The target was a DUF2019 domain-containing protein from Agromyces badenianii. Its site was a mostly helical surface, bordered by loops, with aromatic and aliphatic side chains set among charged and polar ones.

Target sequence: MAQDVEELVAQYRDLLVQRSMESARPSVANKLFDRNHAIHKILRESDEGRRAISGLMDDDVDAVRLAAAVHTLQWDPVAAERVLEDIETGPGLVAFDAKWTLREYRDGNLNLDW

Starting nanobody (VHH) sequence: QVQLVESGGGLVQAGGSLKVSCAASGRTLSINFMAWFRQAPGKEREFVSGITRGGKTFYADSVKGRFTISRDNTKNTVSLQMDSLKPEDTAVYYCAADTRSRGVYIFDTDSLYWGQGTQVTVSS

Folding the sequences together gives this model.
């Protein structure tokens, strides 16, 4: 079980890295999103899986940090909000995604349970 | 797949108005959110305005009260009415569409379909 979590979080991370390289091909990026979301749904069901996702908020790739923070809003919103606030201070569309996510979360508009 | 084509850009004097439009084609029933972004030379692309299928609208602070987004679902078009234009509004305006499934108000720009853009130039 612990070995399975380590393998799943590695796949979770690798899919996010791959997806960040596919912004010019949205249909490919969306398929990678779906695969990452399927792994997220498995990991979020256990404390070990949740901690594994949340550990990725310290990753050196901003796309990985962003996704991990968005998912961590479900179980540790204080830590997730701090990471999203940090990401939104940076450049580029990843900063906009973080800003949008925080606004929608704080307004009660995010459905994270899907 | 979804294809997006922008139109309506041009040159306008400061204080003037311009309307840009975006026509969507392809698998348009999958479009849940449409938005306008803009990019000035040497700057990052930035969000301007968005609208959900249900008609909920969003605006960047810099354009609130001056810009109005609207959507015609029968023609699969989204339009941006831009009033009280300033030279700072000069940019290429890009239409974007989000086709992700239910429950995704998480904005993820890596998954958006983009148009080719239309130039808006505001002279002083």
């Amino acid at each position: 079980m612990a070995q399975d979590v380590e393998e799943l979080v590695a796949q979770y991370r690798d899919l996010l890295v791959q997806r960040s390289m596919e912004s010019a091909r949205p249909s490919v990026a969306n398929k990678l999103f779906d695969r990452n979301h399927a792994i997220h749904k498995i990991l979020r069901e256990s404390d070990e899986g949740r901690r594994a996702i949340s550990g990725l908020m310290d990753d050196d790739v901003d796309a990985v940090r962003l996704a991990a923070a968005v998912h961590t809003l479900q179980w540790d919103p204080v830590a997730a909000e701090r990471v999203l606030e940090d990401i939104e201070t940076g450049p580029g569309l990843v900063a906009f995604d973080a800003k949008w996510t925080l606004r929608e979360y704080r307004d009660g508009n995010l459905n994270l349970d899907w | 797949q979804v294809q997006l084509v922008e139109s309506g850009g041009g040159l306008v004097q400061a204080g003037g108005s311009l309307k840009v439009s975006c026509a969507a084609s392809g698998r348009t029933l999958s479009i849940n959110f449409m938005a306008w972004f803009r990019q000035a030379p040497g700057k990052e692309r930035e969000f301007v305005s968005g609208i959900t299928r249900g008609g909920k609208t969003f605006y960047a602070d810099s354009v609130k009260g001056r810009f109005t987004i609207s959507r015609d679902n029968t023609k699969n078009t989204v339009s941006l009415q831009m009033d009280s234009l300033k030279p700072e509004d000069t940019a290429v305006y890009y239409c974007a569409a989000d086709t992700r499934s239910r429950g995704v108000y998480i904005f993820d720009t890596d998954s958006l379909y983009w148009g080719q853009g239309t130039q808006v130039t505001v002279s002083s």

All structures and binding effects described here were computed, not measured. Numbering runs sequentially along each chain and follows no antibody scheme.

In the starting model, binder F33 (CDR1), F58 (CDR2) and framework residues F37 and F47 covered a patch formed by target L93, F96 and W100. CDR3 shared this patch and also reached target R19, P26, N30, F33, D97 and the C-terminal loop. Each mutant was built on and compared with the parent, meaning the best design up to that point.

Mutant 1 combined R100Y, Y105R and F107L in CDR3 and came out ahead in the prediction. Binder Y100 kept the arginine's contacts with target N30 and F33, reached target W114 and hydrogen-bonded to target D34. A ring tipped with a hydroxyl plausibly suited this mix of aromatic and polar neighbours. Binder Y105 had only grazed the target, whereas R105 lay against target F33, albeit near the like charge of target R19. Binder L107 met target F96 and W100 as the phenylalanine had. The contributions could not be separated, and all three mutations were carried forward.

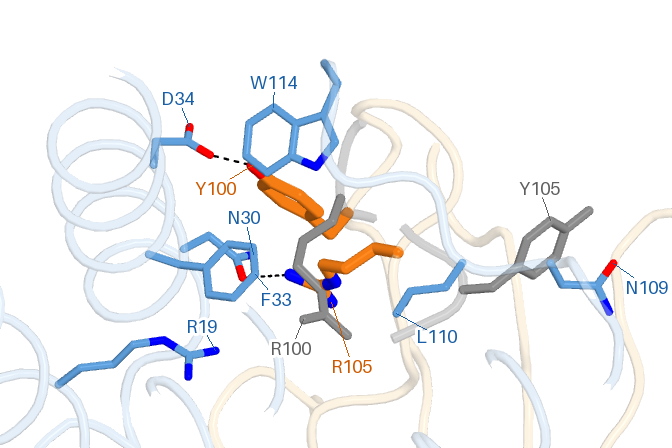
Binder mutations R100Y and Y105R, with old side chains in gray and new ones in orange, beside target R19, N30, F33, D34 and W114 in blue. Throughout, dashed lines are the polar contacts of just the one model drawn; only those that persist from model to model count as bonds in the text.

Mutant 2, with V104Y and D108L in CDR3, was predicted to be beneficial. Binder V104 had made little contact, but Y104 rested on target E104 and L110, hydrogen-bonded to target T101 and made a backbone hydrogen bond to target W114. Binder D108 had formed a salt bridge with target R19 while sitting close to the negative charge of target D97. The leucine instead lay on target F96 and W100 and bonded to D97 through its backbone. Hydrophobic contact and relief of repulsion may have outweighed the lost salt bridge. Nearby, binder I106 shifted from target L110 toward target F33 and A67. This mutant became the parent.

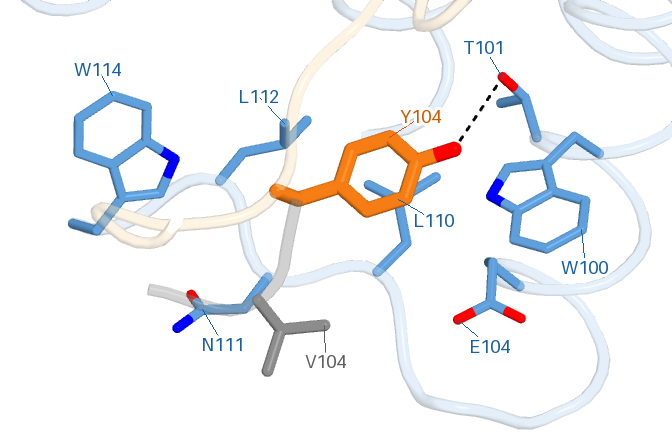
Binder mutation V104Y with target T101, E104, L110 and W114.

The CDR3 mutations L108V and S111N put mutant 3 far behind in the prediction. Binder V108 retained target F96 and the backbone bond to target D97, but no longer reached target W100. Binder N111 preserved the serine's hydrogen bonds to target R19 and N30 and added packing against N30. The shorter side chain at 108 was the more evident liability, though it was not tested alone. Neither mutation was kept.

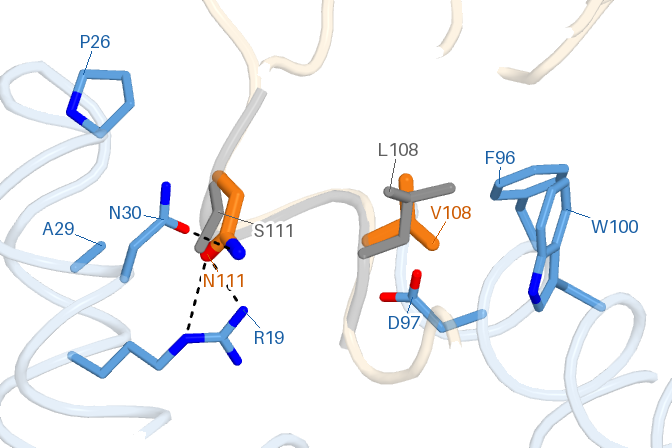
Binder mutations S111N and L108V with target R19, N30, F96, D97 and W100.

Mutant 4 paired F33W in CDR1 with T109F in CDR3 and was predicted to be strongly deleterious. Binder F33 had leaned on target W100, whereas the larger tryptophan found no stable contact. Binder T109 had nestled against target L93, F96 and D97, bonding to D97 through both backbone and side chain. Phenylalanine lost those bonds and the F96 contact. Both positions may have lacked room for the added bulk, and the parent was retained.

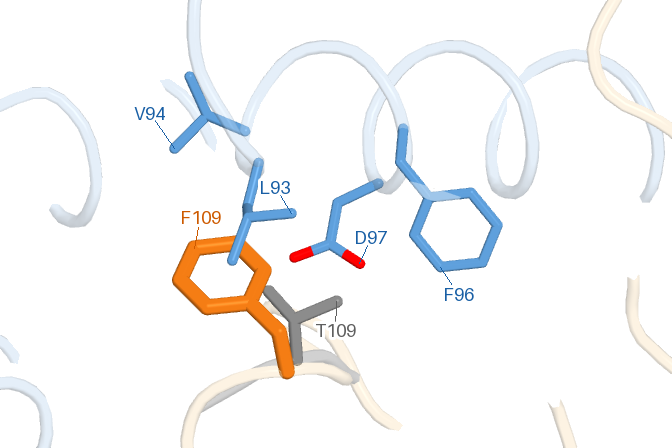
Binder mutation T109F with target L93, V94, F96 and D97.

With L112I and Y113R at the end of CDR3, mutant 5 came out far behind in the prediction. Binder L112 had only brushed target S23 and P26, and isoleucine made no lasting contact. Binder R113 sat against target P26, as the tyrosine had. These modest local changes did not explain so large an effect. An indirect shift of the loop was possible, since binder Y100 lost packing against target D34 and W114, and binder Y104 lost its bond to target T101. The mutant was discarded.

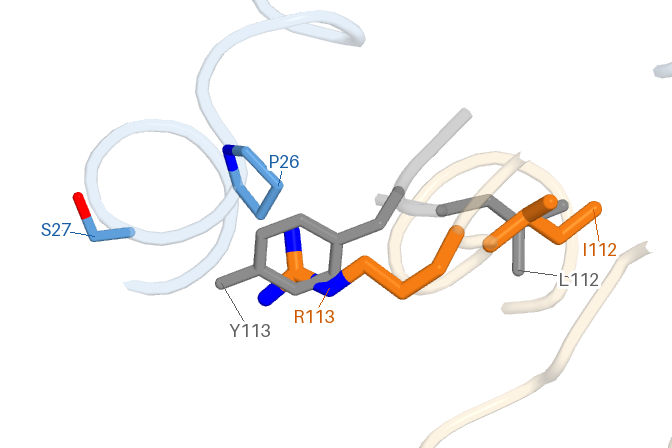
Binder mutations Y113R and L112I with target P26 and S27.

Mutant 6 introduced T109P and D110K into CDR3, a pair predicted to be highly deleterious. Proline has neither a backbone NH nor a hydroxyl, and binder P109 lost the hydrogen bonds to target D97, touching only target L93. Binder D110 had lain against target R19 and S20, whereas the lysine turned to target E22 and bonded to its backbone, perhaps repelled by R19. New salt bridges elsewhere, from binder K56 to target E104 and from binder D61 to target K99, did not compensate. The parent stood.

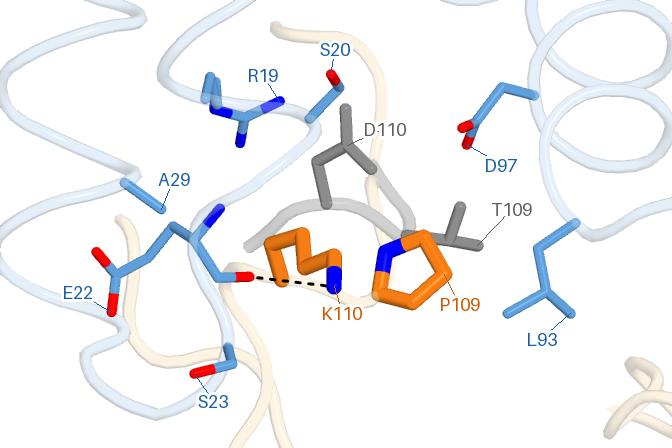
Binder mutations D110K and T109P with target R19, S20, E22, L93 and D97.

Mutant 7, carrying S30R in CDR1 and T109A in CDR3, came out ahead in the prediction. Binder position 30 had no stable target contact before or after. Binder A109 gave up the side-chain bond to target D97 and the packing against target F96 and D97, but kept target L93 and the backbone bond to D97. The threonine hydroxyl therefore appeared dispensable. Meanwhile, binder Y104 exchanged its bond to target T101 for bonds to target E104 and the backbone of target N109. Contacts at the mutated positions did not account for the gain, and neither mutation could be credited alone. Both entered the new parent.

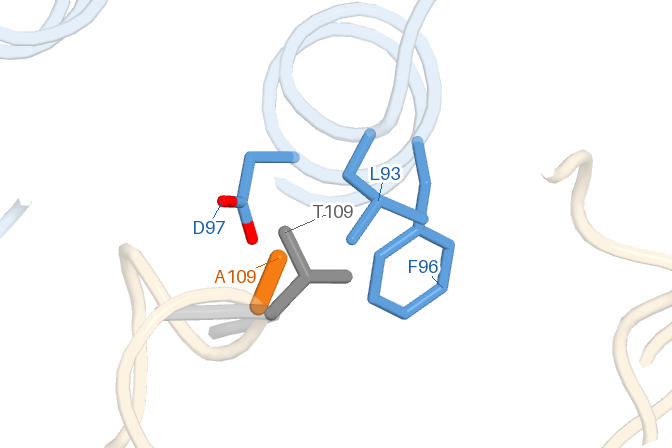
Binder mutation T109A with target L93, F96 and D97.

In mutant 8, the CDR3 mutations R102G, R105F and A109V were together predicted to be strongly deleterious. Glycine removed the salt bridge between binder R102 and target D34 and may have loosened the loop. Binder F105 escaped the like charge of target R19 and lay on target W100, but lost the arginine's hydrogen bond to target N30. Binder V109 kept the backbone bond to target D97 and regained threonine-like packing. The added nonpolar contact apparently could not replace the arginines' polar interactions, and none of these mutations was kept.

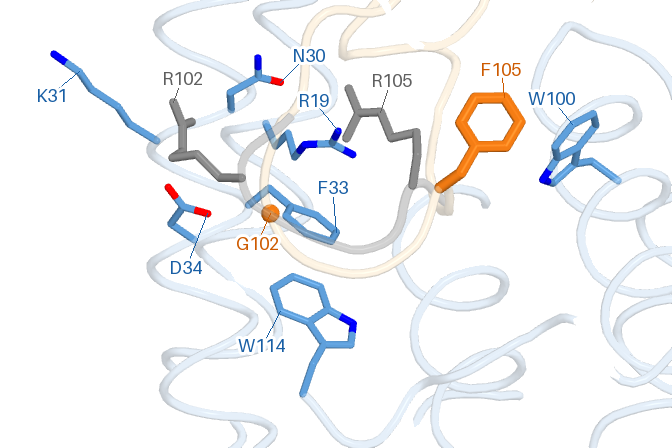
Binder mutations R105F and R102G with target R19, N30, D34, W100 and W114.

Mutant 9, with D110G and S111Y in CDR3, fell far behind in the prediction. Binder G110 surrendered the aspartate's contacts with target R19 and S20. Binder Y111 pressed against target R19 and A29 without reproducing the serine's hydrogen bonds to target R19 and N30. This polar part of the site seemed better served by a compact hydrogen-bonding group than by a ring, although glycine's flexibility may also have contributed. The parent was unchanged.

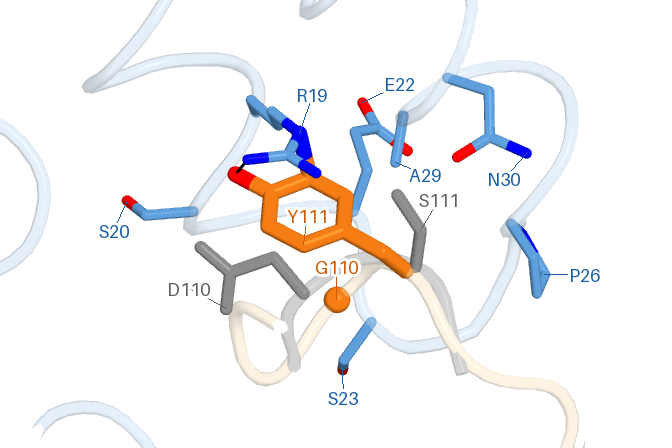
Binder mutations S111Y and D110G with target R19, S20, A29 and N30.

Mutant 10 combined F33M in CDR1, Y59L in CDR2 and L107V in CDR3, and was predicted to be markedly deleterious. Binder M33 still touched target F96 and W100, and binder position 59 remained peripheral. In the parent, binder L107 had come to lie against target F33, L66 and A67, with a backbone bond to target R19. Valine left that pocket for target F96 and W100, and its loop neighbours also changed partners. This rearrangement of CDR3 was a plausible cause, and the mutant was set aside.

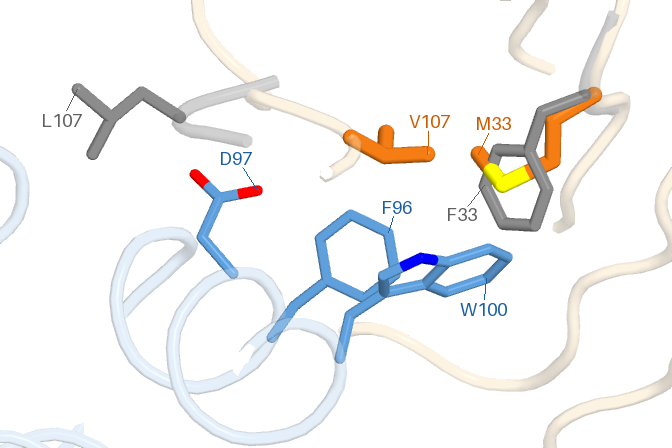
Binder mutations L107V and F33M with target F96, D97 and W100, the old binder superimposed on the new pose.

L108I and L112I, both in CDR3, left mutant 11 far behind in the prediction. Binder I108 lost the leucine's contacts with target F96 and W100 along with the backbone bond to target D97, while binder position 112 stayed marginal. Together with L108V, this suggested that branching close to the backbone fitted poorly at 108. However, L112I had also been present in mutant 5 and could have shared responsibility. Neither mutation was carried forward.

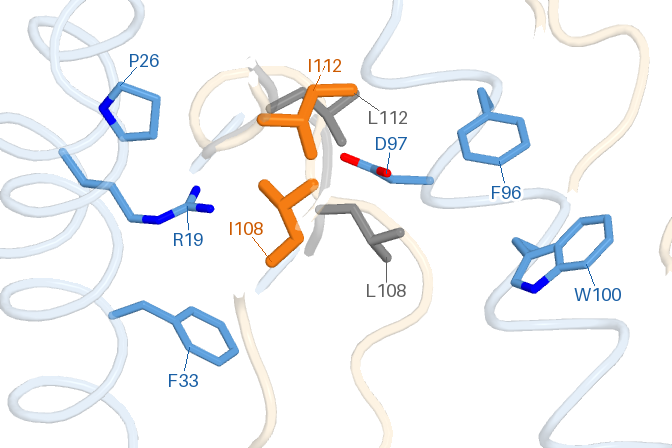
Binder mutations L108I and L112I with target P26, F96, D97 and W100.

Mutant 12 restored two starting CDR3 residues through Y104V and L107F, and was predicted to be strongly deleterious. Binder Y104 had spread across target N109, L110, N111 and W114, with hydrogen bonds to target E104 and the N109 backbone. Valine merely rested on E104. Binder F107 kept the leucine's contacts and added target V70, so the lost hold on the target's C-terminal loop was the likelier explanation. The parent was retained.

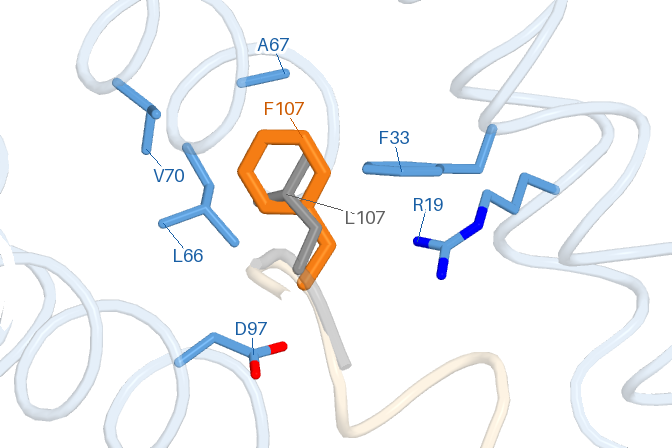
Binder mutation L107F with target R19, F33, L66, A67 and V70.

Mutant 13 carried Y100R, L107F and D110L in CDR3 and came out far behind in the prediction. Binder R100 hydrogen-bonded to target N30 and formed a salt bridge with target D34, but binder R102 lost its own bridge to that residue, suggesting competition for one carboxylate. Here binder F107 touched only target F33, losing target L66 and A67 and the backbone bond to target R19. Its fit thus seemed to depend on the surrounding loop. Binder L110 stayed against target R19 and S20, though without a complementary charge. All three mutations were dropped.

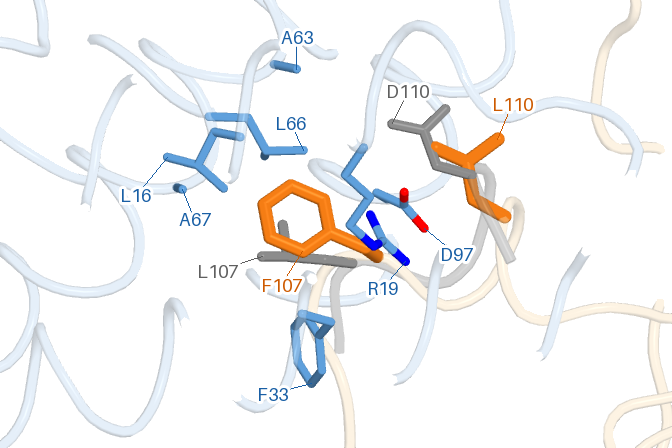
Binder mutations L107F and D110L with target R19, F33, L66 and A67.

In mutant 14, Y59D in CDR2 and I106R in CDR3 were predicted to be highly deleterious. Binder position 59 lost its glancing contact with target R103. Binder R106 kept the isoleucine's contact with target F33 and extended to target V70 and L110, but placing a charge among these nonpolar residues probably carried a desolvation cost. The salt bridge of binder R102 and the hydrogen bonds of binder Y104 also disappeared. The parent stayed in place.

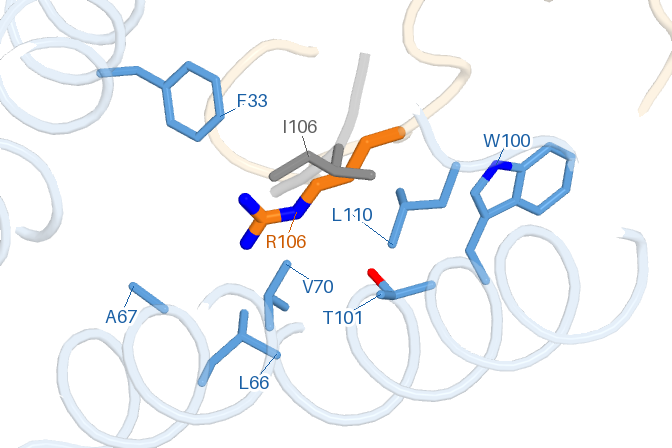
Binder mutation I106R with target F33, V70 and L110.

Mutant 15, with F58M in CDR2 and I106V and S111N in CDR3, came out behind in the prediction. Binder M58 retained target W100 and R103 and added target K99. Binder N111 kept the bonds to target R19 and N30 and gained one to the backbone of target A29. The smaller binder V106, however, only skimmed target F33. Looser packing there, or the missing ring at binder 58, may have outweighed the additions, and a cost from the asparagine could not be excluded. The mutant was not adopted.

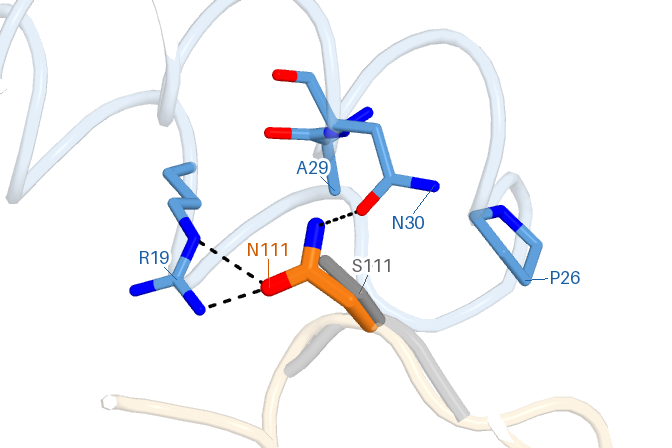
Binder mutation S111N with target R19, P26, A29 and N30.

Mutant 16 paired F33Y in CDR1 with Y113L in CDR3 and was predicted to be deleterious. Binder Y33 still met target F96 and W100, and binder L113 still met target P26, so the contacts offered no explanation. Partial burial of a hydroxyl or loss of aromatic stacking on proline were possible causes. Neither mutation was kept.

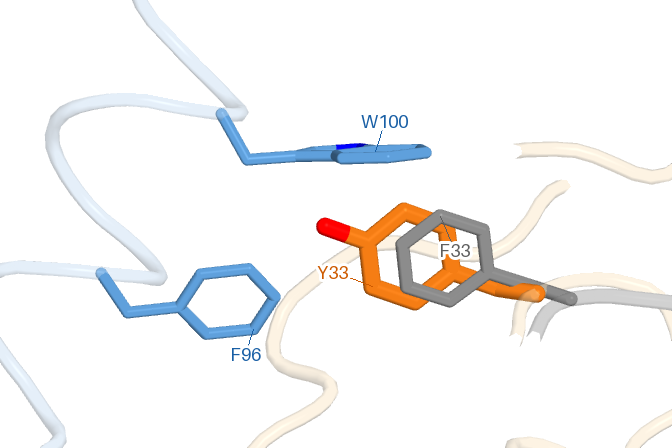
Binder mutation F33Y with target F96 and W100.

The best design overall was mutant 7, which carried S30R, R100Y, V104Y, Y105R, F107L, D108L and T109A. It came out far ahead of the starting nanobody in the prediction, and its interface was modelled with confidence.

Final sequence: QVQLVESGGGLVQAGGSLKVSCAASGRTLRINFMAWFRQAPGKEREFVSGITRGGKTFYADSVKGRFTISRDNTKNTVSLQMDSLKPEDTAVYYCAADTYSRGYRILLADSLYWGQGTQVTVSS

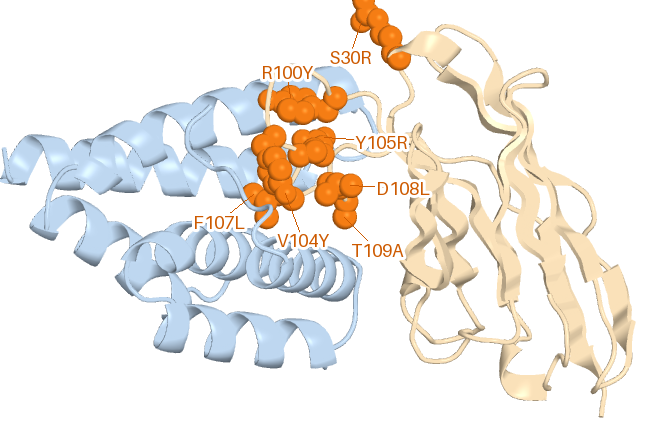
The whole final complex, with the target in pale blue, the binder in pale orange and side chains that differ from the start as orange spheres.

Because mutations always came in groups, preferences at single positions remained inferences. The predictions favored a hydrophobic cover over target L93, F96 and W100, supplied by binder F33, F37, F47, F58 and W114, with leucine at binder 108 and a small residue at 109, both bonding to target D97 through the backbone. They favored aliphatic side chains at binder 106 and 107 against the pocket of target F33, L66 and A67. Tyrosines suited the mixed surfaces, with binder Y100 at target N30, F33 and D34, and binder Y104 along the C-terminal loop. At the polar edge, the preferred arrangement had binder R102 paired with target D34, and binder R105, D110 and S111 around target R19 and N30, with binder Y113 on target P26.

The predictions disfavored designs with valine or isoleucine at binder 108, proline or a ring at 109, a charge at 106, or valine at 104, 106 or 107. They also disfavored those that replaced binder F33, the polar residues at 102, 110 and 111, or the end of CDR3 at 112 and 113. New contacts elsewhere generally did not make up for disturbing the modelled fit of that loop.